# Tuning a minibinder against a Streptomycetaceae secreted protein

A histidine, following two glycines in a loop, marks the binding site on this secreted protein from Streptomycetaceae. The site also takes in valine-rich strands and neighboring loops, and its partner here is a 63-residue minibinder.

Target sequence: MRRIGTILGAAALTVLAVPTNAHAAAVACGGGVSTGRVAVNGCISAQRGKEGRIHTREITAYIKARNTGPRAVNVSYEAFFRVVEGGHWVKLGSGRTHVPAGGTVEPTEVGSSTRVCGPVKVEIRVHARADGAAWSGWSTAGTAQCQT

Starting binder sequence: QENLDPPKKGKPKFEFYFDTVEAAHKHADIFREFYKGDKDLKIAVSPNTFDDEGTYLVNFYRQ

In silico complex, binder last:
């Protein structure tokens, strides 16, 4: 069976056939936090890029939300970015979204920033506030930076 | 501090923010080693002078 997968060249054919359409950048989500009846996760993606010979990553922060309450609610949110080792948090963006009762908001971009690729770990954090509730804690998601 | 006063020829292309000068230099040195031999990339540590949070920058410039 492993031979069949290898022989089918599924990995090789897939890699050759559709590199850009597999762009559904894998987002990595951090632990959940809550504000009122809304569960919130911060998620990160790191799209590869280049500027001349400099390898870059477009770091994007997302919010994912699930409203377990009986009423629709608006949720305000903010996202921040840093290098993990001694980095200072820099705001990437903010926004507001409507979450229907019992509804889910799939990962939605909060903000992005293009950074030099290197052998460092980076992370984003997101917090949110449902109308009428207190701000949530921080949901943090990280990724290893590029290796070359 | 090494390369505290980068040339005034333009804006940095990229930057990272740090809470201490030590963290900024550590990060800059990691990237200098990673990009050694790249003549087009300059890396400089400078204080962030536009606010009073006491932060430091590692700036990346393209020559």
């Amino acid at each position: 069976m492993r031979r069949i997968g290898t022989i089918l060249g599924a990995a090789a054919l897939t890699v050759l056939a559709v590199p850009t359409n597999a762009h559904a950048a894998a987002v990595a989500c951090g632990g959940g936090v809550s504000t009122g009846r809304v569960a919130v996760n911060g998620c990160i993606s790191a799209q590869r890029g280049k500027e001349g010979r400099i390898h870059t990553r477009e770091i994007t922060a997302y919010i994912k939300a699930r409203n377990t309450g009986p009423r629709a609610v608006n949720v305000s949110y903010e996202a921040f970015f840093r290098v993990v080792e001694g980095g200072h948090w820099v705001k990437l963006g903010s926004g507001r979204t409507h979450v229907p009762a019992g509804g889910t908001v799939e990962p939605t971009e909060v903000g992005s920033s293009t950074r030099v690729c290197g052998p460092v770990k980076v992370e984003i954090r997101v917090h949110a506030r449902a109308d009428g509730a207190a701000w949530s804690g921080w949901s943090t998601a990280g990724t290893a930076q590029c290796q070359t | 501090q090494e390369n505290l006063d980068p040339p005034k020829k333009g804006k940095p292309k990229f930057e990272f923010y740090f809470d201490t000068v030590e963290a900024a230099h550590k990060h800059a040195d990691i990237f200098r080693e990673f990009y050694k031999g790249d003549k087009d990339l300059k890396i400089a540590v400078s204080p962030n002078t536009f606010d009073d949070e006491g932060t430091y920058l590692v700036n990346f410039y393209r020559q």

Every structure below, like every gain, loss or tie, is computed rather than measured. Each trial makes its swaps in the binder that currently leads, called the running best.

## The first strand and its surroundings

Q: Binder F14, on the first strand, rests against target E51, T56, T114, R115 and V116. What does F14N do?

A: Predicted affinity is essentially unchanged, and the start remains the running best. N14 keeps only the contact with target V116, which suggests that the ring's broad coverage is dispensable.

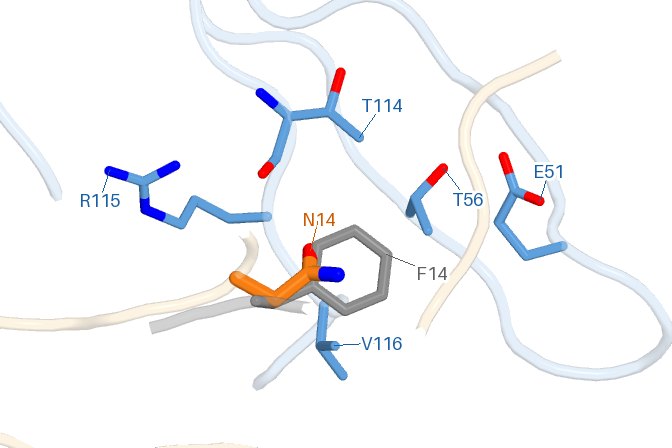
F14N beside target E51, T56 and T114 to V116, with the old side chain gray, the new one orange and target residues blue. In every panel, a dashed line is a polar contact in that particular model; the text follows the consensus of the predictions, so the two can differ.

Q: Binder loop residue D19 hydrogen-bonds to target H88 and, backbone to backbone, to G86, while second-strand L41 touches target I54. How do D19H and L41F fare together?

A: The pair is predicted to destabilize the complex and is dropped. H19 trades the bond to target H88 for one to the G87 backbone, and F41 still meets I54. Either the altered bonding or the bulkier ring could be responsible.

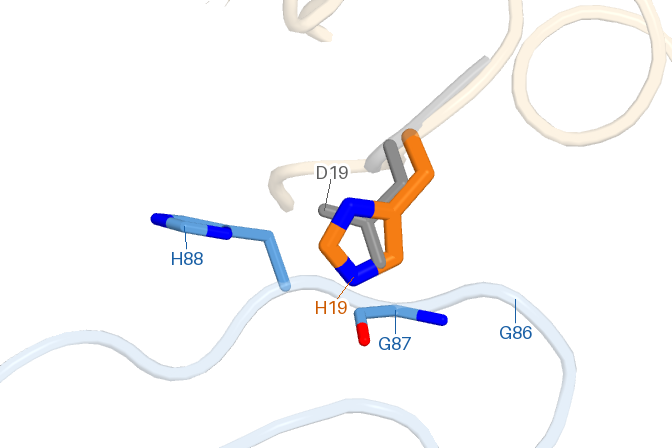
D19H with target G86, G87 and H88.

Q: On the binder's helix, F31 lies against target G118 and V120. What follows from F31E?

A: Predicted affinity decreases sharply, so F31 stays. E31 only grazes target C117, G118 and P119. The likely cost is losing a broad nonpolar surface and placing a charge where it has no partner.

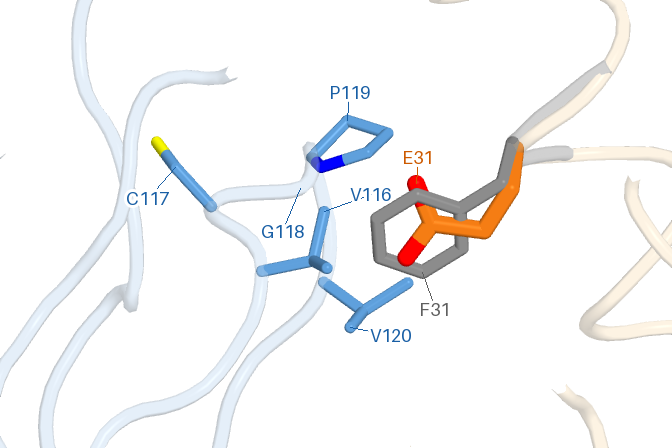
F31E with target V116 through V120.

## Along the histidine loop

Q: Binder F18, on the first strand, covers target V83, G86 and G87. What is the effect of F18L?

A: Modelled stability is about the same, and the running best stands. L18 makes only glancing contact with target V83 and the E85 to H88 loop, so a smaller nonpolar side chain appears sufficient.

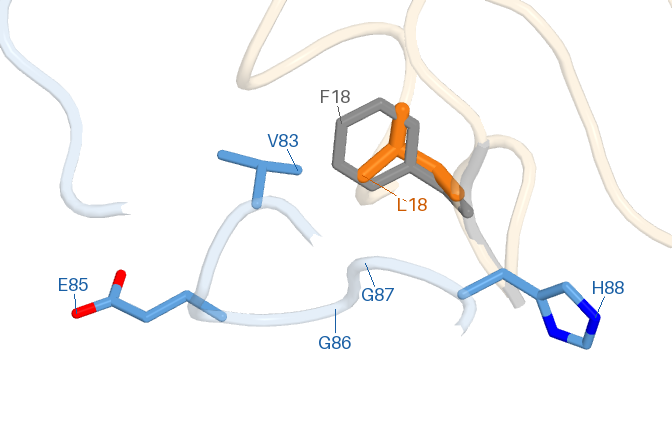
F18L with target V83 and E85 through H88.

Q: Next door, binder Y17 pairs its backbone with target H88 and leans on V90. How does Y17Q compare?

A: The swap is predicted to stabilize the complex and enters the running best. Q17 preserves both interactions and also nestles against target H88. A slimmer, flexible amide may fit beside the histidine more easily.

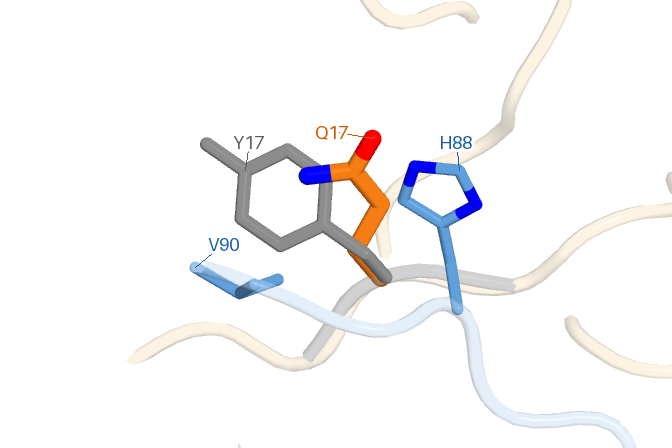
Y17Q with target H88 and V90.

## Across the sheet and helix

Q: Binder F16, on the first strand, contacts target F81, V83, R115 and V116, and third-strand F60 also meets V116. What happens with F16L and F60L?

A: Predicted affinity decreases, and both rings stay. L16 retains only target V83, L60 still reaches V116, and binder K13 loses its salt bridge to target E51. Thinner packing at position 16 is a plausible cause, though neither swap is tested alone.

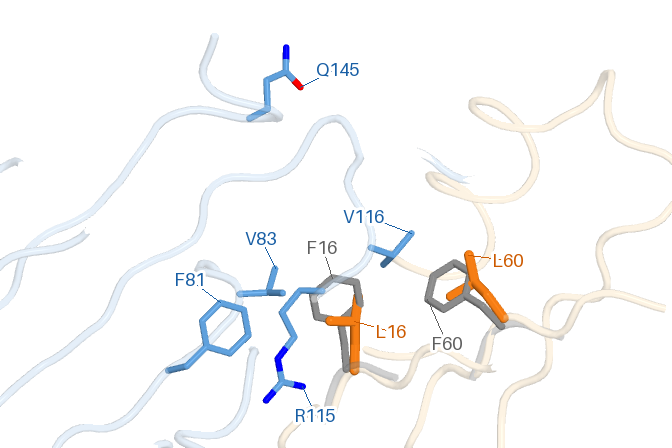
F16L and F60L with target F81, V83, R115 and V116.

Q: Binder L41 sits on the second strand against target I54. Where does L41M lead?

A: Predicted affinity increases, and M41 is carried forward. Its partner is still target I54, so the contacts offer no clear explanation. Methionine's flexibility may allow a closer fit.

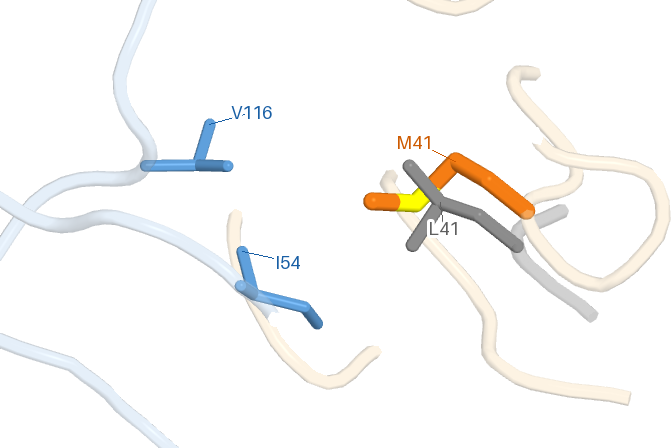
L41M with target I54 and V116.

Q: Binder F31 now covers target G118, P119 and V120, while binder loop residue T55 touches target H88. What comes of F31L with T55Y?

A: The combination is predicted to destabilize the complex and is set aside. Y55 stays against target H88, but L31 merely brushes V116 to G118. Leucine may be too small to replace the ring, although the tyrosine could also contribute.

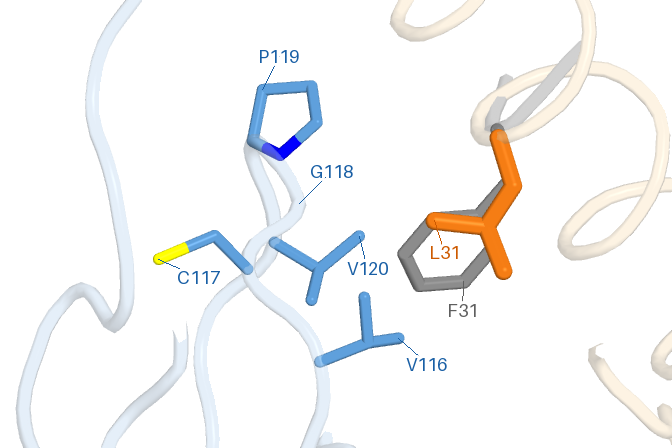
F31L with target V116 through V120.

Q: Neither binder K8, in a loop, nor P47, on the second strand, has a lasting target contact. What do K8I and P47R do?

A: Together they are predicted to stabilize the complex, and both join the running best. Neither new residue holds a target contact, although binder F34 gains target T148 and binder F14 loses R115. The contacts do not explain the gain; an effect on the binder's own fold is possible.

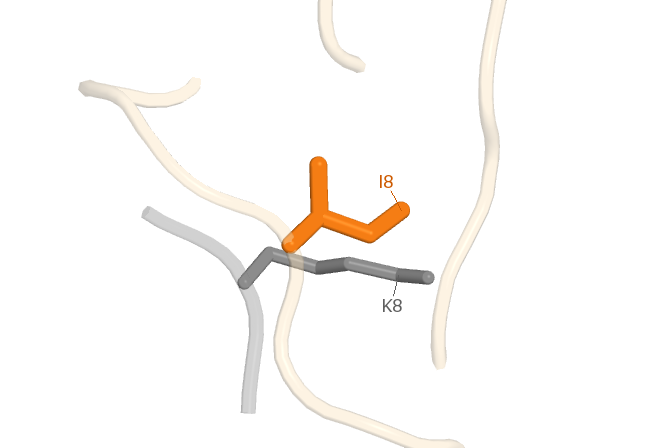
K8I, with no target residue near enough to draw.

Q: Binder F16 still lies among target F81, V83, R115 and V116, whereas binder loop residue D38 scarcely reaches target I54. How do F16P and D38L perform?

A: Predicted affinity decreases, and neither is kept. L38 settles against target I54, but P16 only skims V83 and R115. Proline removes the aromatic surface and generally suits strands poorly, which may outweigh anything L38 adds.

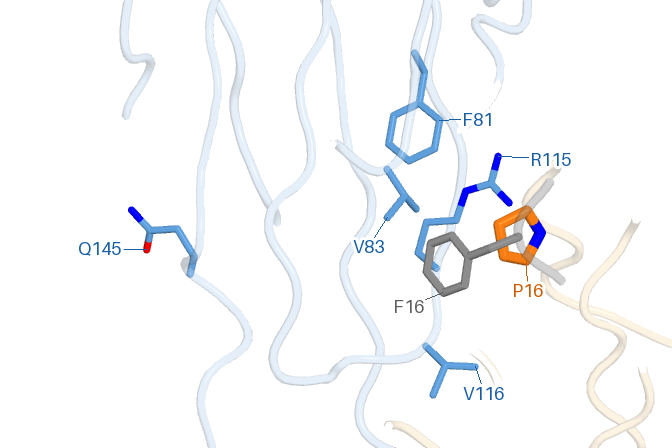
F16P with target F81, V83, R115 and V116.

Q: In the running best, binder F14 contacts target E51, I54, T56 and V116. What does F14R bring?

A: The swap is predicted to destabilize the complex greatly and is discarded. Yet R14 forms a salt bridge with target E51, bonds to the T114 backbone and lies against R115 and V116. Since asparagine is tolerated here, ring loss alone is an unlikely cause. A long, positive side chain beside target R115 may be the problem.

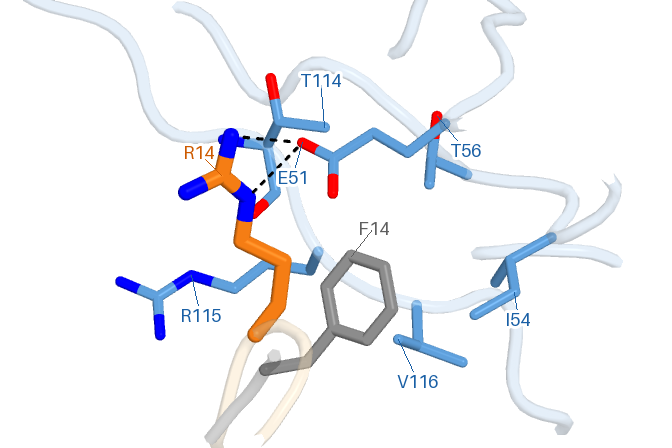
F14R with target E51, I54, T56 and T114 to V116.

## Around the helix and neighboring contacts

Q: Binder H27, on the helix, lightly touches target V83 to E85 and V120, and binder loop residue E53 hydrogen-bonds to target H88. What results from H27K with E53S?

A: Predicted affinity holds level, leaving the running best in place. K27 meets target V83, bonds to the V84 backbone and forms a salt bridge with E85. However, binder K26 loses its own bridge to E85, and S53 gives up the H88 bond. Gains and losses may cancel.

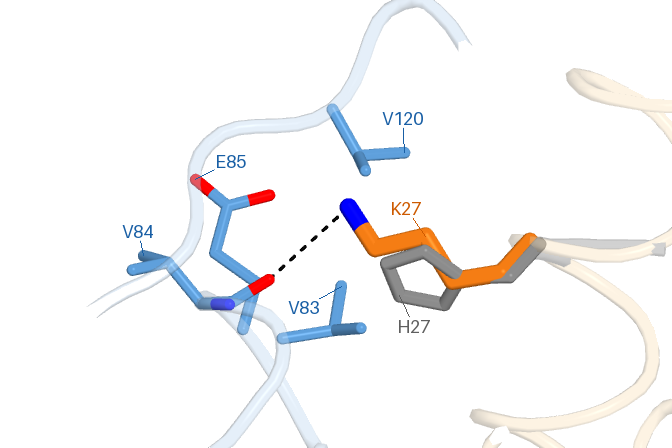
H27K with target V83, V84, E85 and V120.

Q: Binder F14 rests on target E51, I54, T56 and V116, and helix residue I30 on target P119. How does the complex respond to F14Y and I30N?

A: Its computed stability hardly moves, and neither swap is adopted. Y14 hydrogen-bonds to target E51 and keeps the other partners, while N30 nearly loses P119. Both swaps may be harmless, or they may offset each other.

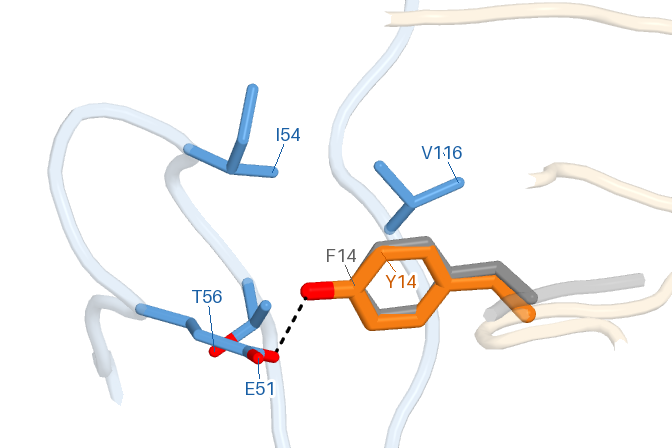
F14Y with target E51, I54, T56 and V116.

Q: Binder helix residue F34 spans target C117, G118, P119 and T148, and binder M41 meets target I54. What about F34H with M41F?

A: Predicted affinity decreases, so the running best stands. H34 keeps only target P119, while F41 remains on I54. Reduced coverage at position 34 could explain this, but F41 also appears in an earlier unfavorable pair.

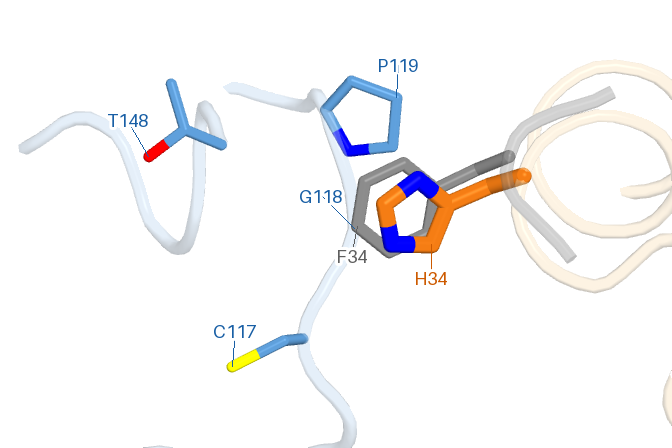
F34H with target C117, G118, P119 and T148.

## Back along the first strand

Q: Binder E15 has a backbone hydrogen bond to target R115. What does E15L change?

A: Predicted affinity stays much the same, and E15 remains. L15 makes the same bond, probably because a backbone interaction depends little on the side chain.

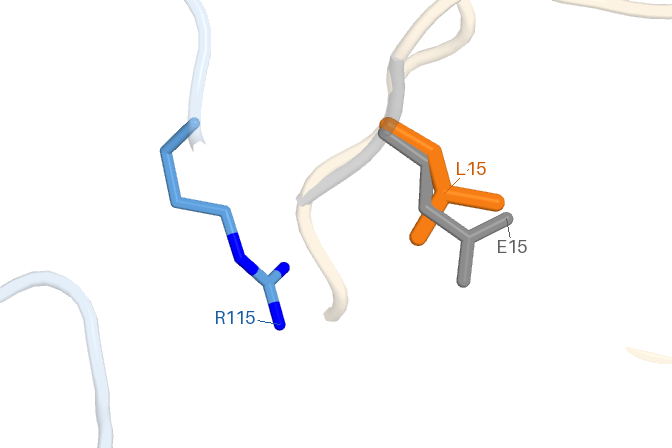
E15L with target R115.

Q: Binder F18 now sits against target V83 and G87. How does F18Q fare?

A: Predicted affinity decreases steeply, and F18 is retained. Q18 hydrogen-bonds to the target G87 backbone but loses the packing on V83. Given that leucine is tolerated, nonpolar character seems to matter more here than aromaticity.

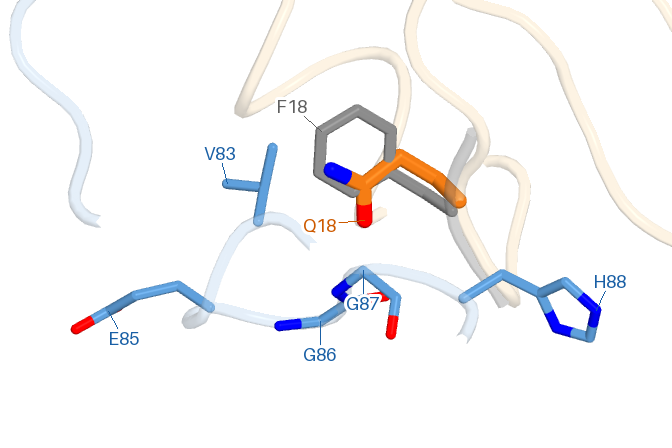
F18Q with target V83 and E85 through H88.

## The whole interface

The best design overall carries K8I, Y17Q, L41M and P47R, and its predicted affinity is far above that of the start.

Final binder sequence: QENLDPPIKGKPKFEFQFDTVEAAHKHADIFREFYKGDKDMKIAVSRNTFDDEGTYLVNFYRQ

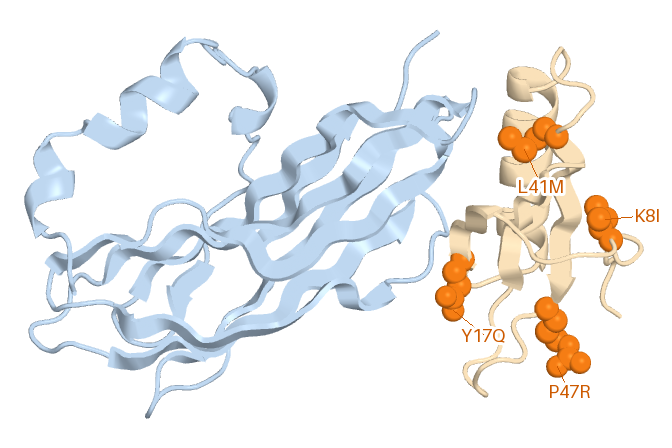
The final complex, with the target pale blue, the binder pale orange and side chains that differ from the start as orange spheres.

The predictions favor a binder whose backbone at positions 15, 17 and 19 hydrogen-bonds to target R115, H88 and G86, flanked by nonpolar packing. The clearest preferences are a hydrophobic residue at binder position 18, over target V83, and phenylalanine at 31, over target G118 to V120. Binder F16 and F34 also look worth keeping, though that evidence comes from paired swaps.

Glutamine is favored at binder position 17 and methionine at 41, while I8 and R47 are supported only as a pair. Position 14 accepts asparagine, or tyrosine alongside I30N, and position 15 accepts leucine.

The predictions argue against arginine at binder position 14, glutamine at 18, glutamate at 31 and, less certainly, phenylalanine at 41. On this target, a new hydrogen bond or salt bridge does not by itself raise predicted affinity.